A tyrosine in a loop, flanked by leucines and a methionine, offered both a greasy ring and a hydrogen-bonding hydroxyl at this site. It belonged to the target, zinc finger SWIM domain-containing protein 7-like from Cecidomyiini, whose sequence here may represent a single domain. All structures and binding outcomes described here were computational predictions, and none was measured.

Target: MIYKRSRMELEPSPLAIAVNQIFERLEHEYSLRHLPQFADKDLLELNGIFGTLLAESLDLLDREKITIHRRASDNREYFEIIEDQNSVYKLLPNLNYCMCKTFRDKVLNTNELYTCKHVLASRLCVLIGKVKVETKSDDAFIFSLQLIRPMSTIVADE

Starting binder: NAIKKIKKIYKAVKKLKGKSSKKLKKSIKKLLEKNFDDMPKAVKRIFYNIEQLGDYFGDGPDDDDWLQIVLDILEDALDIAKEQ

Predicted complex (target, then binder):
Amino acid sequence: MIYKRSRMELEPSPLAIAVNQIFERLEHEYSLRHLPQFADKDLLELNGIFGTLLAESLDLLDREKITIHRRASDNREYFEIIEDQNSVYKLLPNLNYCMCKTFRDKVLNTNELYTCKHVLASRLCVLIGKVKVETKSDDAFIFSLQLIRPMSTIVADE
Amino acid sequence: NAIKKIKKIYKAVKKLKGKSSKKLKKSIKKLLEKNFDDMPKAVKRIFYNIEQLGDYFGDGPDDDDWLQIVLDILEDALDIAKEQ
């Protein structure tokens, strides 16, 4: 039986496969044991994949820069990472996407990186519980990747 | 060119407001596939990410949240296309 591939699939990535495999294992192992820190073997493997990006991501965890905002009515979530007063990023669970400069320049434009430190940190923080969870009413919860959603950045040609 | 096509996709996606996740996924996938080959490589990677997002949201009834995320990502794609 021949299945039909998505036309938008660019190419298989050995790096993406490796990342999916390690996180599948880590999510299984860390959820079962509720471990509060990464075992050295896991850090070594992560460092082999991510290099210095791992250190940058762990710094965000250690400095407690990551919050999950959860909507009270249905528990829908997004991550907020406040790196400093001028660097705030929103991310979705299970989406390899960030609007930071590194993601745009090195992931989207050049493809030299698989991801940015913010996406990596968002995946790591839940494994060891290094994240604050803030539950918000529907009126306070804005499900958008933008900090301030303008009316539209795409002006109608009317 | 790519900018004009991204704007058209954005407007078409915006008109899908109020539809189920299943209908949104199908319609958005068609819009993106129709225009995929014409895009710069960075925008092609964005289109792939939007398709992956559709797999995440599943077949829920009303999903304006998903629609808003797609619109946010298309705005970023437009900014990237303008830099080319």

The binder was an 84-residue, four-helix miniprotein. Its third and fourth helices lay against that tyrosine, Tyr97, and nearby target loops, while its second helix met the target's N-terminal stretch. Each mutant was built on the running best, initially the starting design, and compared with it. All mutations were in the binder.

In L32F+Y56N, the outgoing Leu32 had rested on target Met8, and Tyr56 on target Asn94. The mutant ranked lower. Phe32 still reached Met8, but Asn56 only grazed target Pro93 and Asn94. A small polar side chain probably covered this loop less well, although the two mutations were not separated.

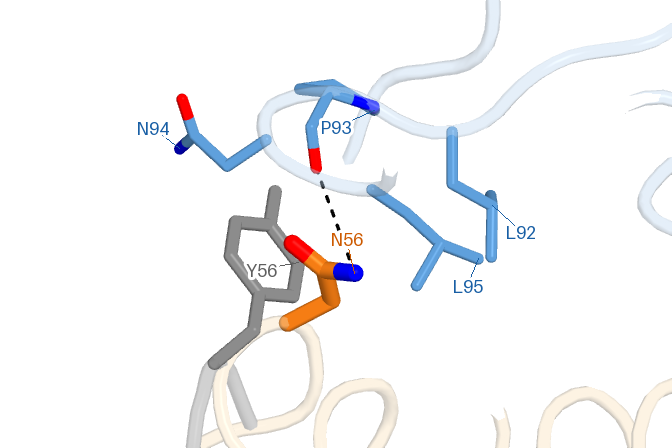
Y56N beside target Pro93, Asn94 and Leu95, with the old side chain in gray, the new one in orange and target residues in blue. These views use one predicted model apiece and draw its polar contacts as dashes; the text goes by what most predictions agree on, which may be fewer bonds.

Q68E+E83K altered two polar residues of helix 4: Gln68 had hydrogen-bonded to target Arg149, and Glu83 had formed a salt bridge with target Arg104. The pair was predicted to be very harmful. Glu68 found no stable partner, Lys83 lost the bridge, and the binder's Asp65 let go of target Arg76. Placing a positive charge near Arg104 may have added repulsion to these losses.

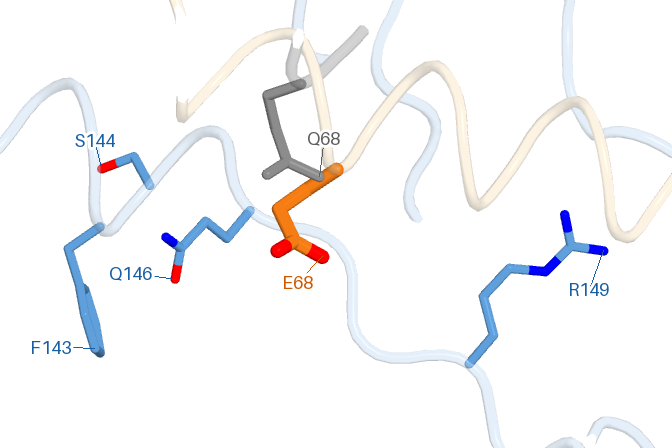
Q68E with target Phe143, Ser144, Gln146 and Arg149.

K14Y+F47D replaced residues that had only brushed the target, Lys14 at Met151 and Phe47 at Met8. Predicted binding diminished sharply. Both new side chains touched those methionines more fully, yet the binder shifted and its Arg45 stopped packing on target Leu108. The new contacts did not explain the result; perhaps Phe47 had supported the binder's own fold in a way a charged aspartate could not.

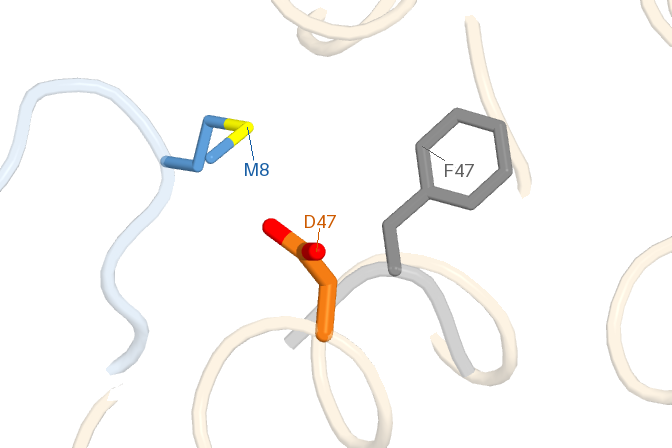
F47D next to target Met8.

Next came K11H+R45I. Lys11 had no lasting target contact, whereas Arg45 lay against target Leu10, Leu108 and Asn111 and hydrogen-bonded to the Leu108 backbone. This mutant ranked far lower. His11 reached target Asp157, and Ile45 kept both leucines but lost Asn111 and the hydrogen bond. Isoleucine could imitate arginine's greasy stem but not its polar tip, a likely source of the cost.

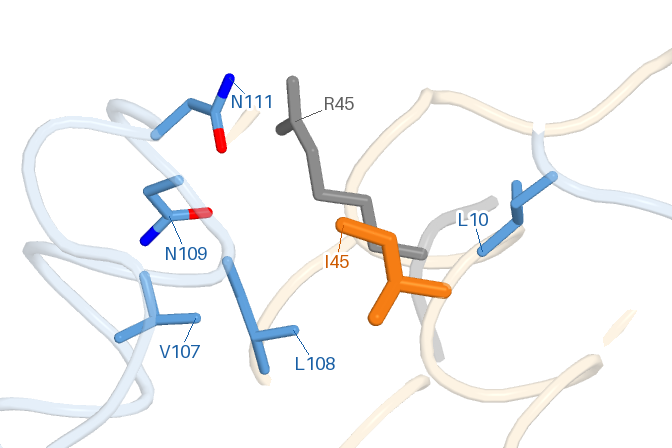
R45I among target Leu10, Leu108, Asn109 and Asn111.

L32Q+D65W exchanged the leucine on target Met8 and an aspartate that bridged target Arg71 and Arg76 while touching Phe143. The combination was predicted to diminish binding greatly. Gln32 hardly reached Met8, and Trp65 lay against target Arg76 and Leu145 in a displaced pose. A large neutral ring apparently made a poor substitute for a carboxylate between arginines.

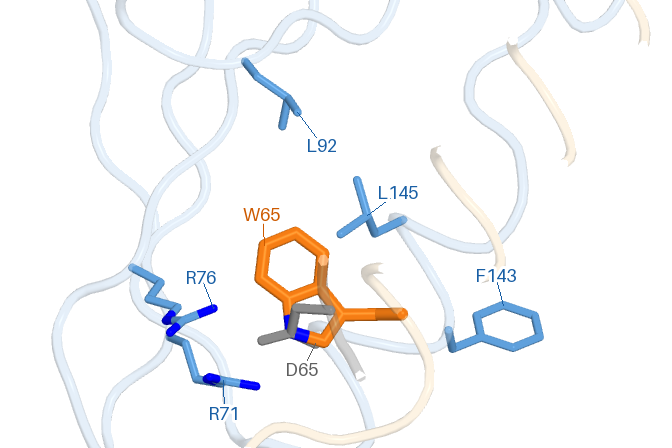
D65W with target Arg71, Arg76, Phe143 and Leu145.

L32K+D76Q again changed the leucine on target Met8, along with Asp76, which hydrogen-bonded to target Tyr97, touched Met99 and paired with Arg104. The predicted harm was large. Gln76 preserved the bond to Tyr97 but lost the other partners. The binder moved, and its Lys32, Glu33 and Phe36 were all left without a steady hold on Met8. Either the missing charge or the loosened helix 2 could have been responsible.

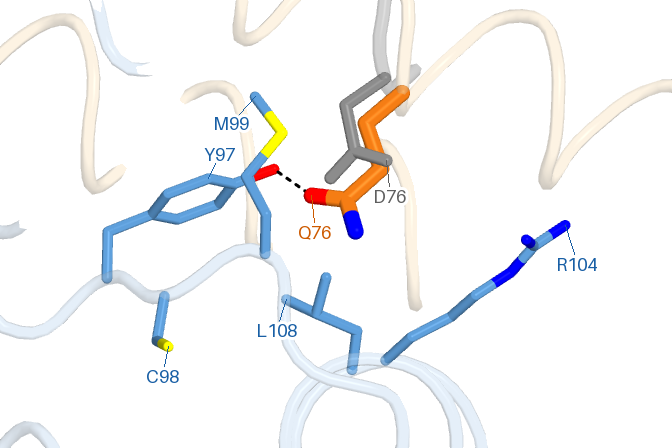
D76Q near target Tyr97, Met99 and Arg104.

In E33K+D65N, Glu33 had lain against target Arg7 and Met8, and Asp65 had paired with target Arg71 and Arg76. The mutant fell far lower in rank. Lys33 kept only Met8, and Asn65 only target Phe143. Asparagine has nearly the shape of aspartate, so this result and the earlier tryptophan both suggested that position 65 needed its charge. A lysine near Arg7 may have compounded the loss.

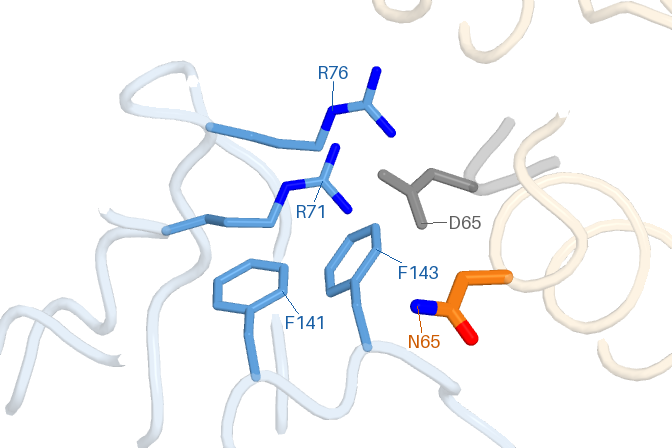
D65N facing target Arg71, Arg76 and Phe143.

D63P+D72N removed two acids. Asp63, in a binder loop, had bridged to target Arg76, while Asp72 hydrogen-bonded to target Ser144 and the Leu145 backbone. The change was predicted to be harmful. Pro63 made no persistent contact, and Asn72 associated with target Arg149 instead. A carboxylate accepts hydrogen bonds at both oxygens, which probably suited the Ser144 loop better than an amide did.

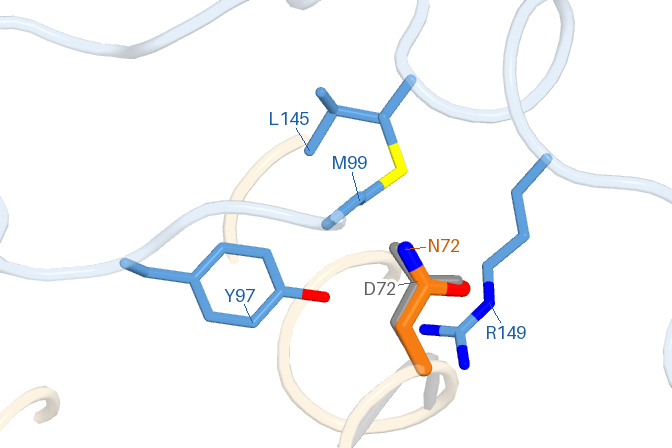
D72N near target Leu145 and Arg149, with the old binder laid onto the new pose.

E33D+N49I shortened the glutamate beside target Arg7 and Met8 and replaced an asparagine that touched target Tyr97. This mutant ranked higher and became the running best. Asp33 retained Met8, while Ile49 nestled against target Leu95, Tyr97 and Phe103. Swapping a polar amide for hydrocarbon in this greasy patch was the likeliest benefit, though neither mutation was tried alone.

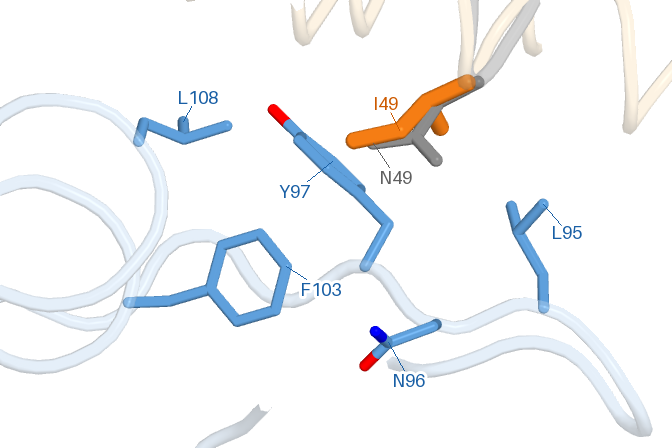
N49I with target Leu95, Tyr97 and Phe103.

On that new background, V70A+E83D trimmed Val70, which had no regular target partner, and Glu83, which paired with target Arg104. The pair was predicted to be harmless, with no clear gain, and was not kept. Ala70 stayed off the target, and Asp83 scarcely reached Arg104. That bridge therefore seemed dispensable, although a new one between binder Asp33 and target Arg7 may have compensated.

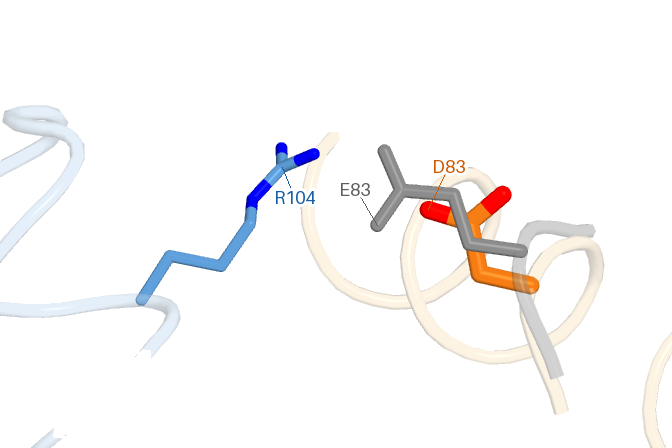
E83D beside target Arg104.

F36N+E75L took away a ring resting on target Met8 and a glutamate hydrogen-bonded to target Gln146. The rank was essentially unchanged, and the running best stood. Asn36 lost contact, and Leu75 merely skimmed target Gln146 and Thr153. Both original interactions probably contributed little.

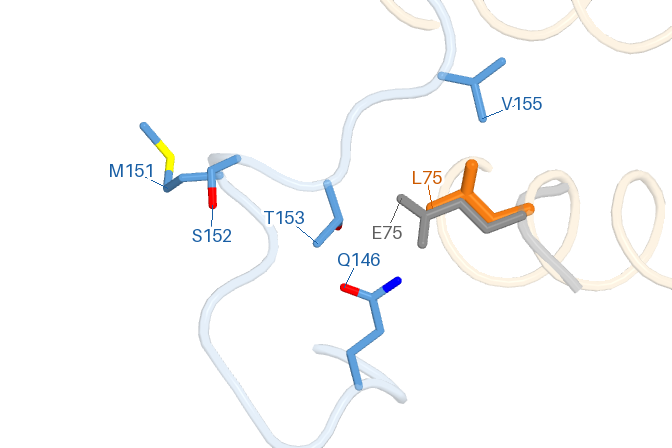
E75L near target Gln146 and Thr153.

F36Y+D55N revisited the ring on target Met8 and neutralized Asp55, which had no consistent target contact. These mutations were predicted to be harmless but no help, and were not carried forward. Tyr36 leaned on target Arg7, while Asn55 remained unengaged. Having accepted both asparagine and tyrosine, position 36 appeared permissive.

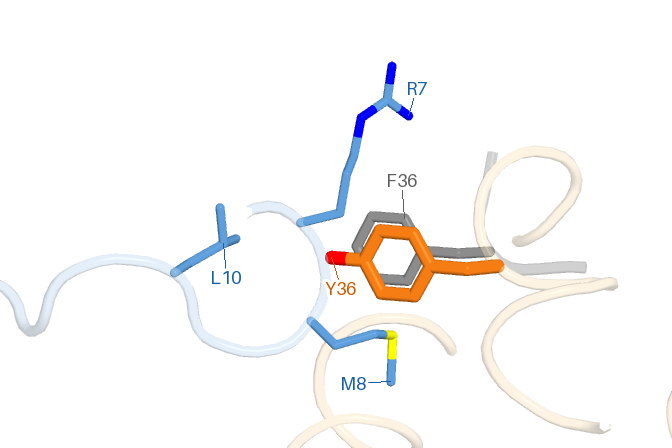
F36Y with target Arg7, Met8 and Leu10.

Y10R+I49L changed Tyr10, then on target Val155, and the isoleucine against target Leu95, Tyr97 and Phe103. Binding was predicted to diminish. Arg10 formed a salt bridge with target Asp157, but Leu49 missed Phe103, the pose changed, and binder Ala42 and Arg45 no longer packed on target Leu108. Leucine branches farther from the backbone than isoleucine, so shape may have mattered here, unless the arginine drove the shift.

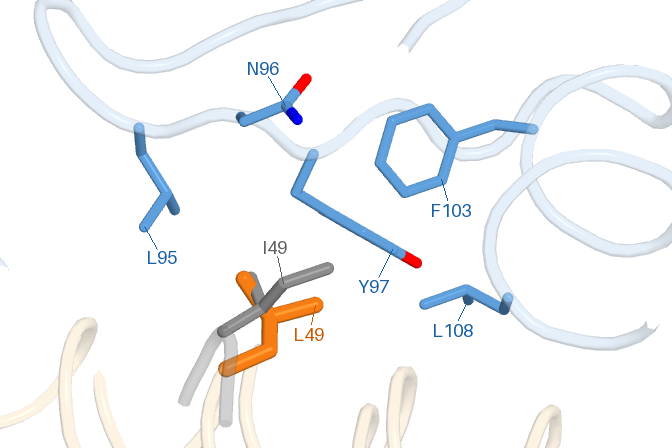
I49L among target Leu95, Tyr97, Phe103 and Leu108.

In Y56L+D79E, Tyr56 had lain on target Asn94, and Asp79 had just reached target Arg104. The mutant was predicted to boost binding and took over as the running best. Leu56 kept Asn94 and added target Leu95, whereas Glu79 only brushed target Thr153. Helix 2 also gained contacts with target Ser6 and Arg7. Leucine plausibly extended the nonpolar cover over Leu95, which the earlier asparagine had not done, but its share of the gain was not isolated.

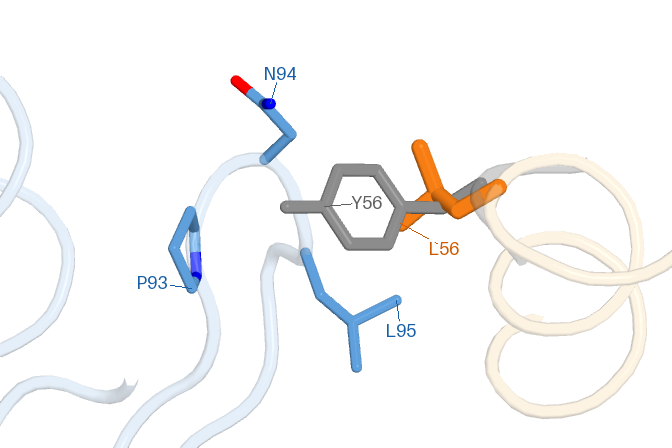
Y56L against target Pro93, Asn94 and Leu95.

D72S+I80P replaced the aspartate hydrogen-bonded to target Ser144, Leu145 and Gln146, and an isoleucine lying on target Arg104. It ranked much lower. In a shifted pose, Ser72 touched target Ile148 instead, Pro80 hardly met Arg104, and binder Asp65 and Ile69 left target Phe143. Like asparagine, serine failed to maintain the hydrogen-bond network, and proline may also have distorted helix 4.

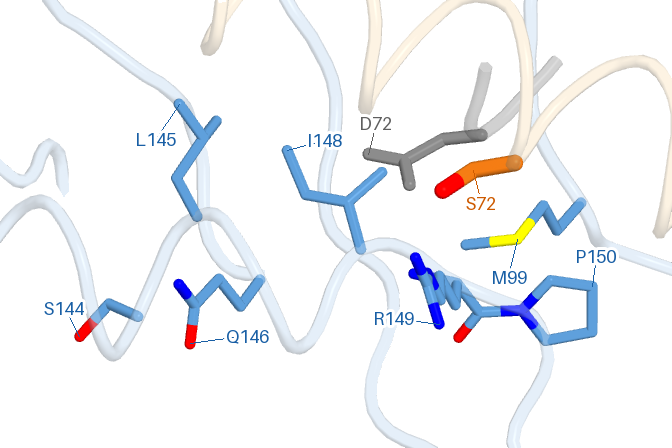
D72S with target Ser144, Leu145, Gln146 and Ile148.

R45W+Q68E exchanged the arginine bonded to the target's Leu108 backbone and a glutamine now only loosely near target Phe143, Ser144 and Arg149. The change was predicted to be strongly harmful. Trp45 covered target Leu10 and Leu108 but, like isoleucine, lost the hydrogen bond and Asn111. Glu68 again lacked a partner. The arginine seemed the greater loss, although Q68E had now appeared in two poor mutants and could have contributed.

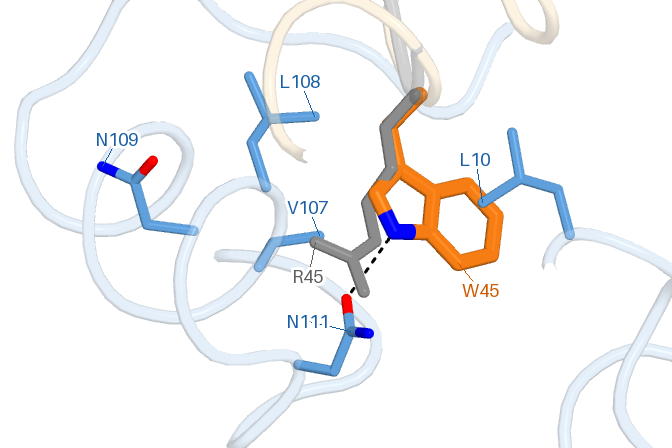
R45W among target Leu10, Leu108 and Asn111.

The best design overall therefore carried E33D+N49I+Y56L+D79E. It ranked higher than the start, and its interface was predicted with confidence.

Final binder: NAIKKIKKIYKAVKKLKGKSSKKLKKSIKKLLDKNFDDMPKAVKRIFYIIEQLGDLFGDGPDDDDWLQIVLDILEDALEIAKEQ

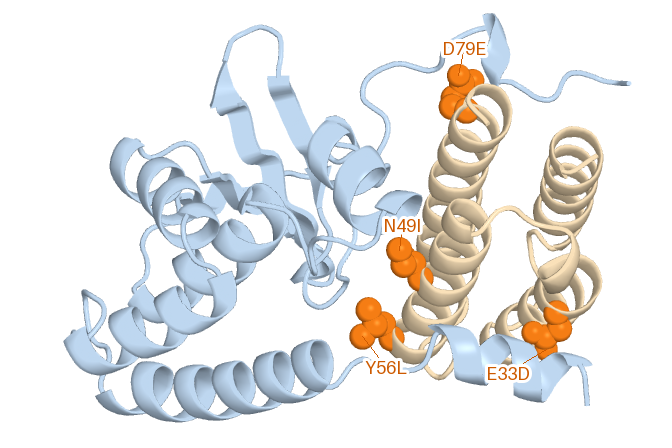
The final complex, with the target in pale blue, the binder in pale orange and side chains that differ from the start as orange spheres.

Because mutations came in pairs, the lessons for individual positions remained inferences. The predictions favored a nonpolar center on the binder: isoleucine at 49 against target Leu95, Tyr97 and Phe103, and leucine at 56 over target Asn94 and Leu95. Binder Ile46, Leu53, Ile69 and Ile73 completed this surface but were never varied.

Around that center, the predictions favored specific polar side chains on the binder: Arg45 for the target's Leu108 backbone, Asp65 for target Arg71 and Arg76, Asp72 for the target's Ser144 loop, and Asp76 for target Tyr97 and Met99. Binder positions 36 and 75 appeared tolerant, and 83 accepted a shorter acid. The changes to avoid, by these predictions, were neutralizing those aspartates, trading Arg45 for a hydrophobic residue, facing target arginines with lysine, and putting an acid at 47 or 68 or a proline in helix 4.